# A minibinder against a Cof-subfamily HAD hydrolase

A phenylalanine on a strand of the target, next to a polar loop, is the landmark of this binding site. The target is an Oscillospiraceae hydrolase of the Cof group, within subfamily IIB of the haloacid dehalogenase (HAD) superfamily.

Target sequence: MKKIMFFDVDGTLIPEDGDHVVPESTFEALRLARKAGNLLFVNTGRTPVMVGEKIRSMGFDGFICGCGTYIECGGRELFYNRLSREFCLSVAETVRKYDGCPMYEHRGGIFSDPKTRRIEPVCGIHDSLGINGLSDNRTVYDDDFIFDKFVLSFDEKTDLEHLRPKIEEDFAWIERGETFAELVPKNCSKATGIDFVRERLGLERGQCYAIGDSLNDLPMFSAVGTSISMGNGEMLAPYADYVTDDIHADGLYKAMEHFGFFEE

Starting binder, 76 residues: MTFSEVFEKIQEAVEKYDSLEDKVKAVRKLVEEYAEDKGIKDVDIPDKMLEIIIRIVESRNPDSKYWIRLIFWFIL

Every structure and outcome here reflects how a prediction model sees the interface, and none comes from an experiment. Each step makes substitutions in the template, the best binder so far, and is judged against it.

## Helix 3 and the far end of helix 4

Step 1, p.Ser59Ile in helix 3, is expected to hurt. Serine rests against target Glu120, and isoleucine also reaches Pro121, but binder Asp63 stops packing against target Glu178. The branched side chain may disturb the adjoining binder loop.

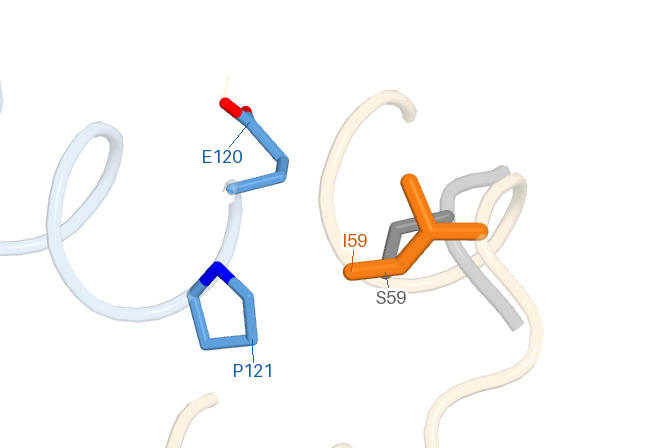
p.Ser59Ile, with the old side chain in gray, the new one in orange, and target Glu120 and Pro121 in blue. Dashes in these pictures mark polar contacts in a single prediction; the text goes by what most predictions agree on, which may be fewer bonds.

Step 2 combines p.Lys48Glu/p.Lys65Ala/p.Trp73Pro and is expected to hurt. Neither lysine has much contact to lose. In helix 4, tryptophan lies against target Ile14, Arg46, Lys54 and Ile55, whereas proline meets only His20. Binder Phe74 also loses target Met50, perhaps because proline distorts the helix.

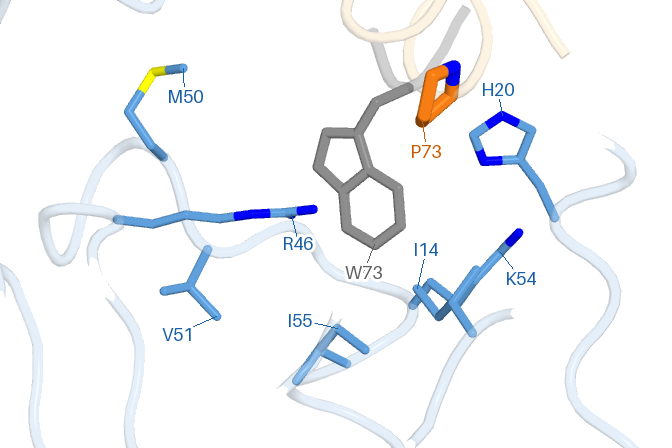
p.Trp73Pro near target Ile14, His20, Arg46, Met50, Lys54 and Ile55.

For step 3, p.Lys48Thr/p.Ser59Asp/p.Leu76Ser, the expected harm is large. Ser76 gains a hydrogen bond to target Lys54, but Asp59 puts a negative charge beside target Glu120. Repulsion is plausible, though the substitutions cannot be separated.

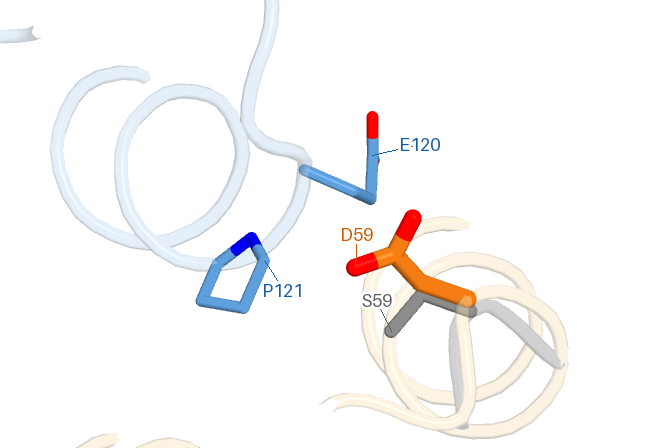
p.Ser59Asp beside target Glu120 and Pro121.

## The hydrophobic patch and its polar rim

Step 4, p.Ser4Lys/p.Trp67Phe, is expected to make little difference, so the starting design remains the template. Lys4 gives up serine's hydrogen bonds to target Asp17. In helix 4, Phe67 keeps tryptophan's contacts with target Pro121, Ile125 and Phe180, while trading Val151 for Val122.

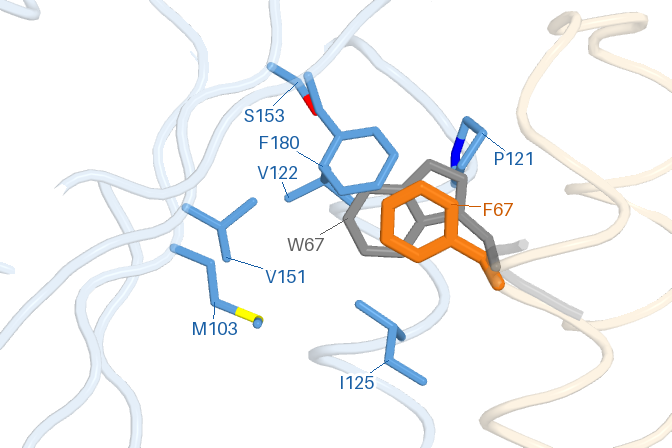
p.Trp67Phe among target Pro121, Val122, Ile125, Val151 and Phe180.

Step 5, p.Met49Gln/p.Trp67Phe, is expected to help and becomes the template. In helix 3, methionine's packing against target Ser128 and Ile131 gives way to a glutamine hydrogen bond with Ser128. Phe67 sits as it does in step 4. An amide may suit the target's hydroxyl better, although Gln49 is never tested alone.

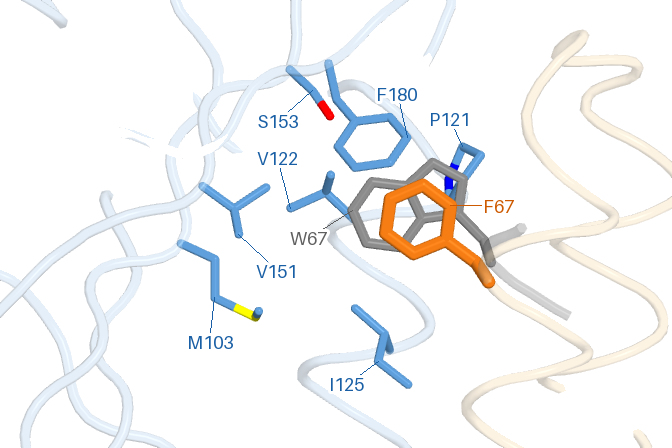
p.Trp67Phe with target Met103, Pro121, Val122, Ile125 and Phe180.

In step 6, p.Ser4Lys/p.Arg69Tyr comes out about even and is not kept. Tyr69 in helix 4 preserves arginine's hydrogen bond to the target's Glu16 backbone and adds contacts with Pro15 and His20. Lys4 again forfeits hydrogen bonding to target Asp17, so gains and losses may cancel.

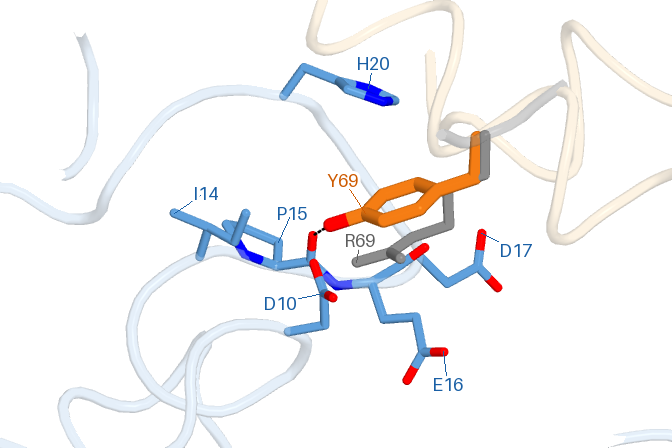
p.Arg69Tyr alongside target Pro15, Glu16, Asp17 and His20.

Step 7, p.Gln49Asn/p.Phe67Tyr/p.Arg69Lys, is expected to hurt badly. Asn49 and Lys69 retain the hydrogen bonds to target Ser128 and Glu16, respectively. Tyr67 bonds to target Ser153 but loses Phe180. A hydroxyl may fit poorly in this hydrophobic patch, though the other substitutions could share the blame.

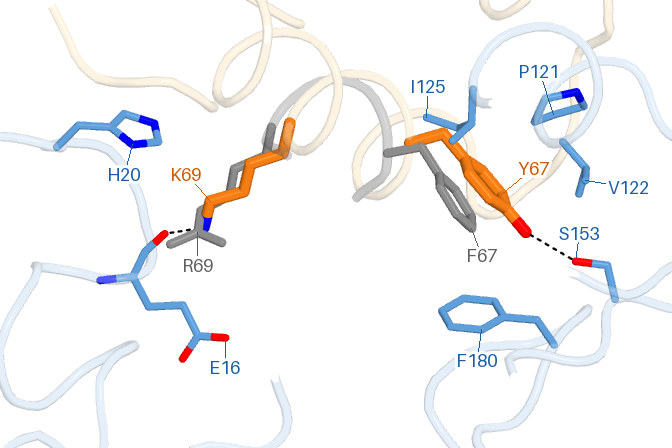
p.Phe67Tyr/p.Arg69Lys with target Glu16, His20, Ile125, Ser153 and Phe180.

## Contacts from helices 2 and 3

Step 8 introduces p.Lys38Phe in helix 2, which is expected to hurt. The ring keeps lysine's contacts with target Asp19 and Val21 and adds His20. Other contacts appear too, so the contacts do not explain the decline.

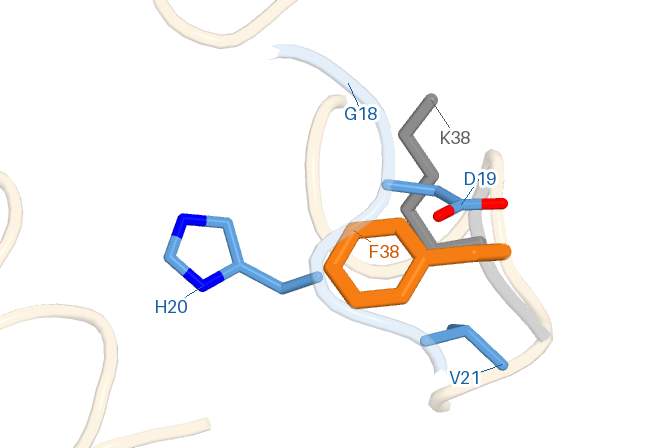
p.Lys38Phe next to target Gly18, Asp19, His20 and Val21.

Step 9, p.Ile52Val in helix 3, is expected to help and is carried forward. Isoleucine touches target Gly124, Asp127 and Ser128, while valine touches only Gly124. Glycine lets a neighbouring helix approach closely, and the smaller side chain may fit there with less crowding.

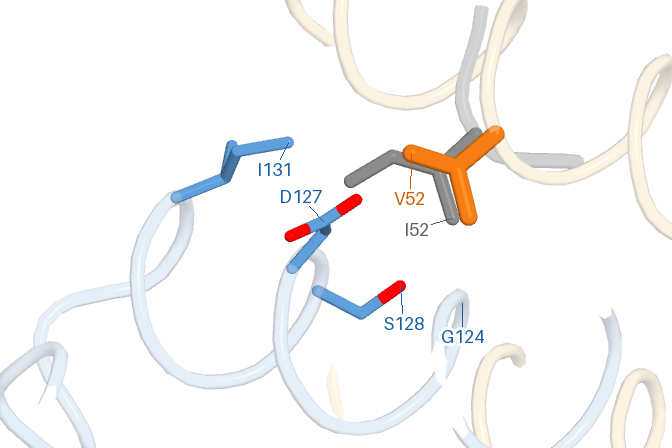
p.Ile52Val facing target Gly124, Asp127, Ser128 and Ile131.

## Helix 4 and its flanking loops

With p.Asp63His/p.Leu76Asp, step 10 is expected to hurt severely. In the template, loop residue Asp63 hydrogen-bonds to the target backbone at Glu178 and Thr179 and to the Thr179 side chain, while Leu76 only grazes target Lys54. The variant cannot be placed reliably on the target, so its contacts are unknown.

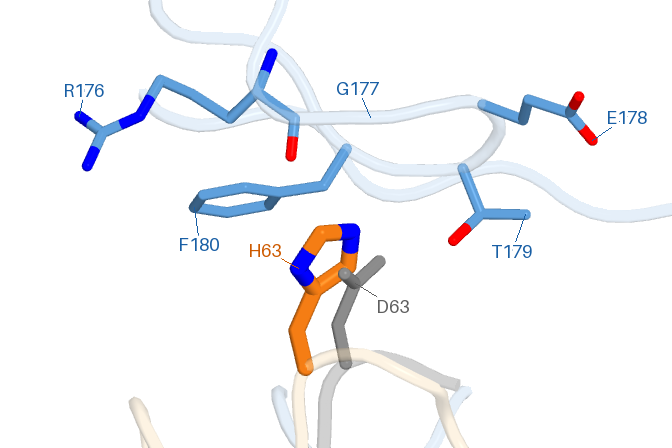
p.Asp63His with the target stretch from Arg176 to Phe180.

Step 11, p.Arg69His/p.Leu70Val, is expected to be neutral, and the template stands. His69 exchanges arginine's hold on target Glu16 for hydrogen bonds with His20. Val70 meets target Ile125, as leucine does.

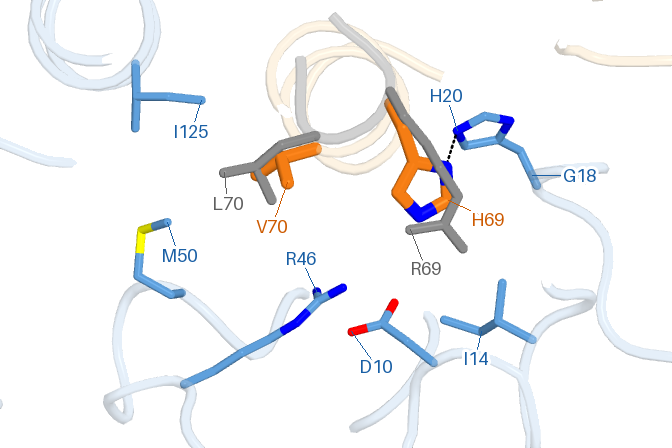
p.Arg69His/p.Leu70Val near target Ile14, His20, Met50 and Ile125.

From step 12, p.Arg69Phe/p.Trp73Asp, no real change is expected, and neither substitution is kept. Phe69 lies against target Glu16 and His20 but lacks arginine's hydrogen bond to Glu16. Asp73 replaces tryptophan's broad packing with salt bridges to target Arg46 and Lys54, which may compensate.

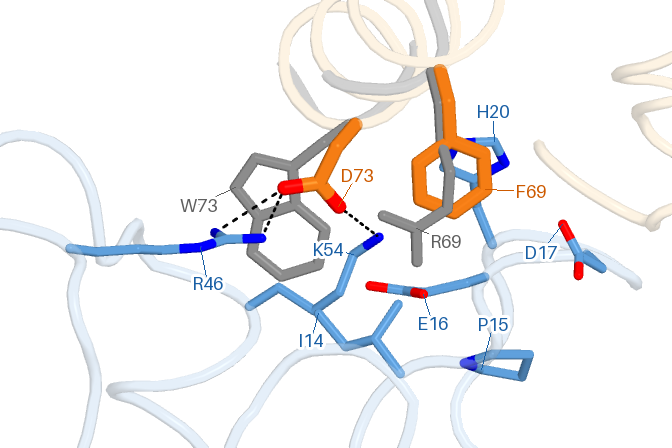
p.Arg69Phe/p.Trp73Asp with target Glu16, His20, Arg46 and Lys54.

Step 13, p.Asn61His/p.Pro62Asn in the loop before helix 4, is expected to hurt. His61 touches target Ile119 and Pro121 but loses asparagine's hydrogen bond to Thr179. Asn62 bonds to target Glu178 but drops proline's contact with Thr179. Losing that threonine, or proline's rigidity, may be the cost.

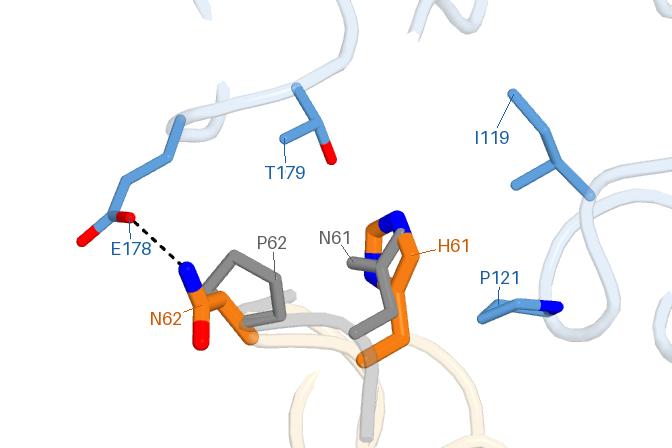
p.Asn61His/p.Pro62Asn beside target Ile119, Pro121, Glu178 and Thr179.

Step 14 brings p.Ile71Tyr/p.Leu76Tyr and is expected to hurt greatly. Tyr71 keeps isoleucine's partners, target Ile125 and Ser128, and position 76 stays marginal. Binder Leu70, however, loses target Ile125, which suggests that the larger ring crowds this face of helix 4.

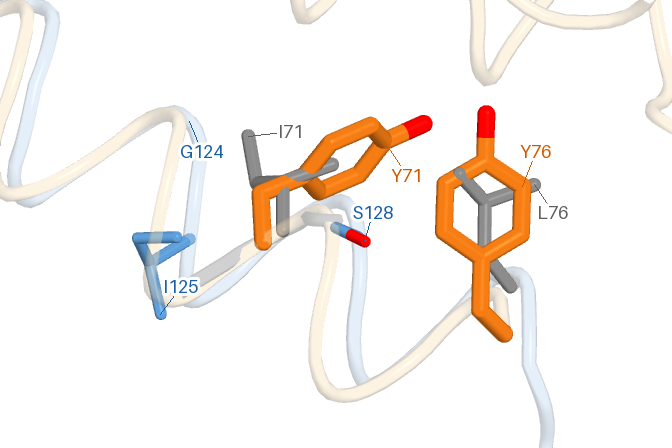
p.Ile71Tyr/p.Leu76Tyr with target Gly124, Ile125 and Ser128.

## The target loops around Asp17 and Thr179

Step 15, p.Lys38Asn, is expected neither to help nor to hurt and is set aside. Asparagine touches target Asp19 as lysine does, so the positive charge appears dispensable.

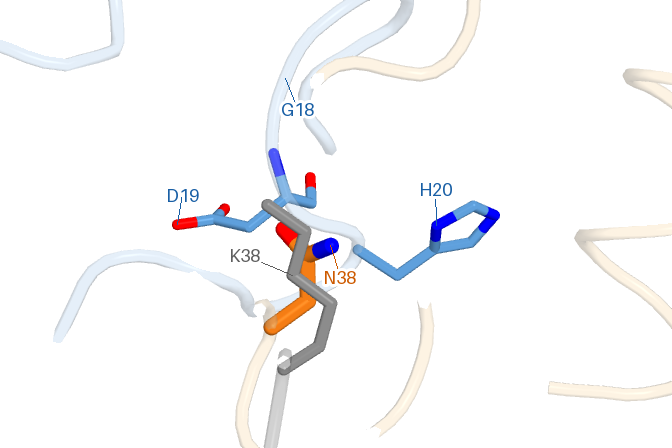
p.Lys38Asn next to target Gly18, Asp19 and His20.

In step 16, p.Asp63Phe is expected to hurt a great deal. The ring touches target Arg176 and Phe180 but cannot reproduce aspartate's hydrogen bonds to Glu178 and Thr179. Binder Asn61 and Pro62 also lose some packing against that loop. This lone substitution isolates position 63 and suggests that its polar network anchors the binder loop.

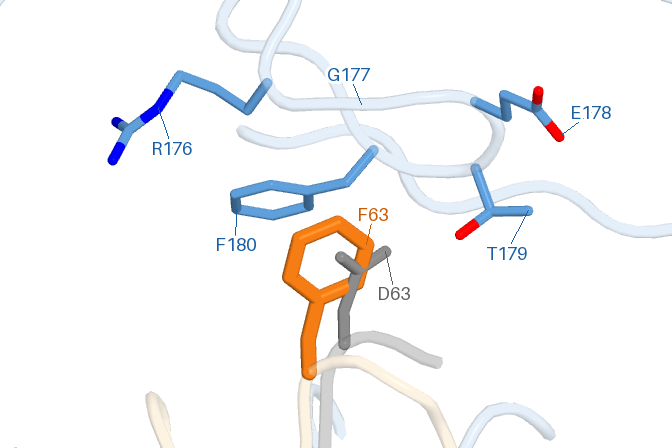
p.Asp63Phe against target Arg176, Gly177, Glu178, Thr179 and Phe180.

Step 17, p.Ser4Asp/p.Lys38Asn/p.Trp73Ser, is expected to help, and all three enter the template. Asp4 loses serine's hydrogen bonds to target Asp17, and Ser73 abandons tryptophan's packing around target Arg46; neither holds a steady contact. Asn38 touches target Gly18 as well as Asp19, and binder Phe74 gains target Ser128. Removing the bulky ring may let helix 4 settle, but the contacts explain little and no single substitution can be credited.

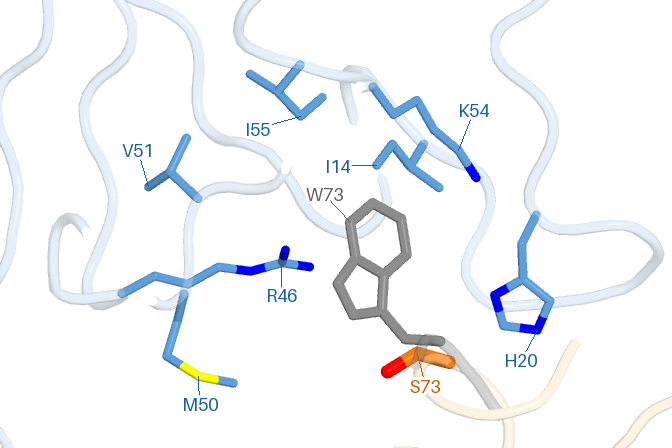
p.Trp73Ser with target Ile14, His20, Arg46, Lys54 and Ile55.

Step 18, p.Thr2Arg near the binder's N terminus, leaves the prediction about level and is not adopted. Threonine only brushes target Asp17, whereas arginine forms a salt bridge with it. Such a pair may be worth little where water competes for both charges.

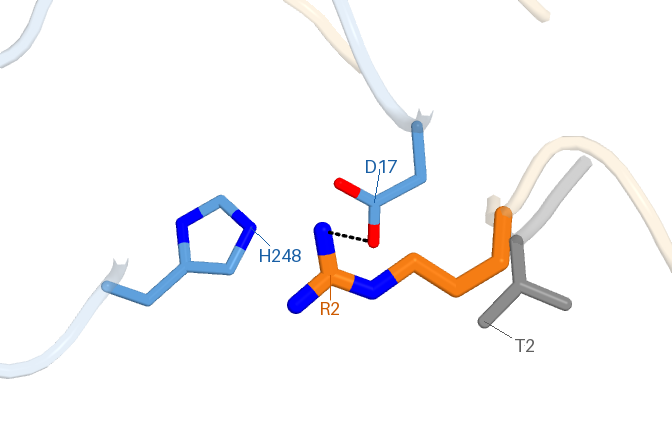
p.Thr2Arg near target Asp17 and His248.

## The whole interface

The best design comes from step 17 and carries p.Ser4Asp/p.Lys38Asn/p.Met49Gln/p.Ile52Val/p.Trp67Phe/p.Trp73Ser. It is predicted to be far better than the start, and its interface is modelled with confidence.

Final binder: MTFDEVFEKIQEAVEKYDSLEDKVKAVRKLVEEYAEDNGIKDVDIPDKQLEVIIRIVESRNPDSKYFIRLIFSFIL

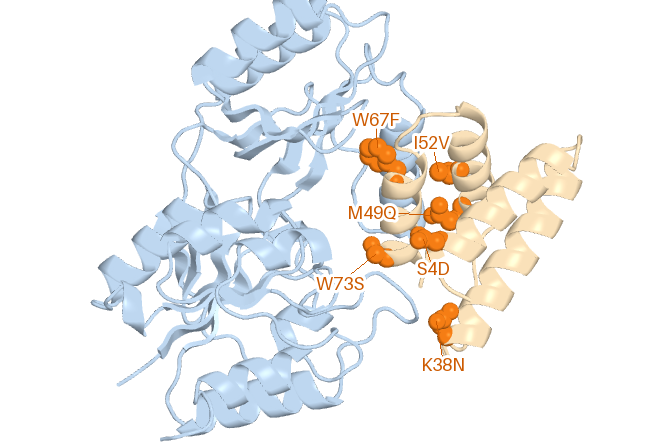
The final complex, with the target in pale blue, the binder in pale orange, and side chains that differ from the start as orange spheres.

The predictions favor a binder loop that hydrogen-bonds to target Glu178 and Thr179, with aspartate at position 63 supported by Asn61 and Pro62. On helix 4 they favor a hydrophobic face: Tyr66 and Phe67 against target Phe180, Phe67, Leu70 and Ile71 around target Ile125, and Phe74 against target Met50, Leu129 and Leu134.

On helix 3, the favored pattern is a compact valine at 52 opposite target Gly124 and a small serine at 59. Alongside them, Gln49 hydrogen-bonds to target Ser128 and Asn132, and Arg55 forms salt bridges with target Glu120 and Asp127. Binder positions 2, 4 and 69 appear more permissive, and 73 needs no large ring.

The predictions disfavor phenylalanine at binder positions 38 and 63 and isoleucine at 59. On the less certain evidence of combined substitutions, they also disfavor tyrosine at 67 or 71, aspartate at 59, proline at 73, and replacing Asn61 and Pro62 together. Overall, they favor preserving the loop's hydrogen bonds and an uncrowded hydrophobic face over simply adding contacts.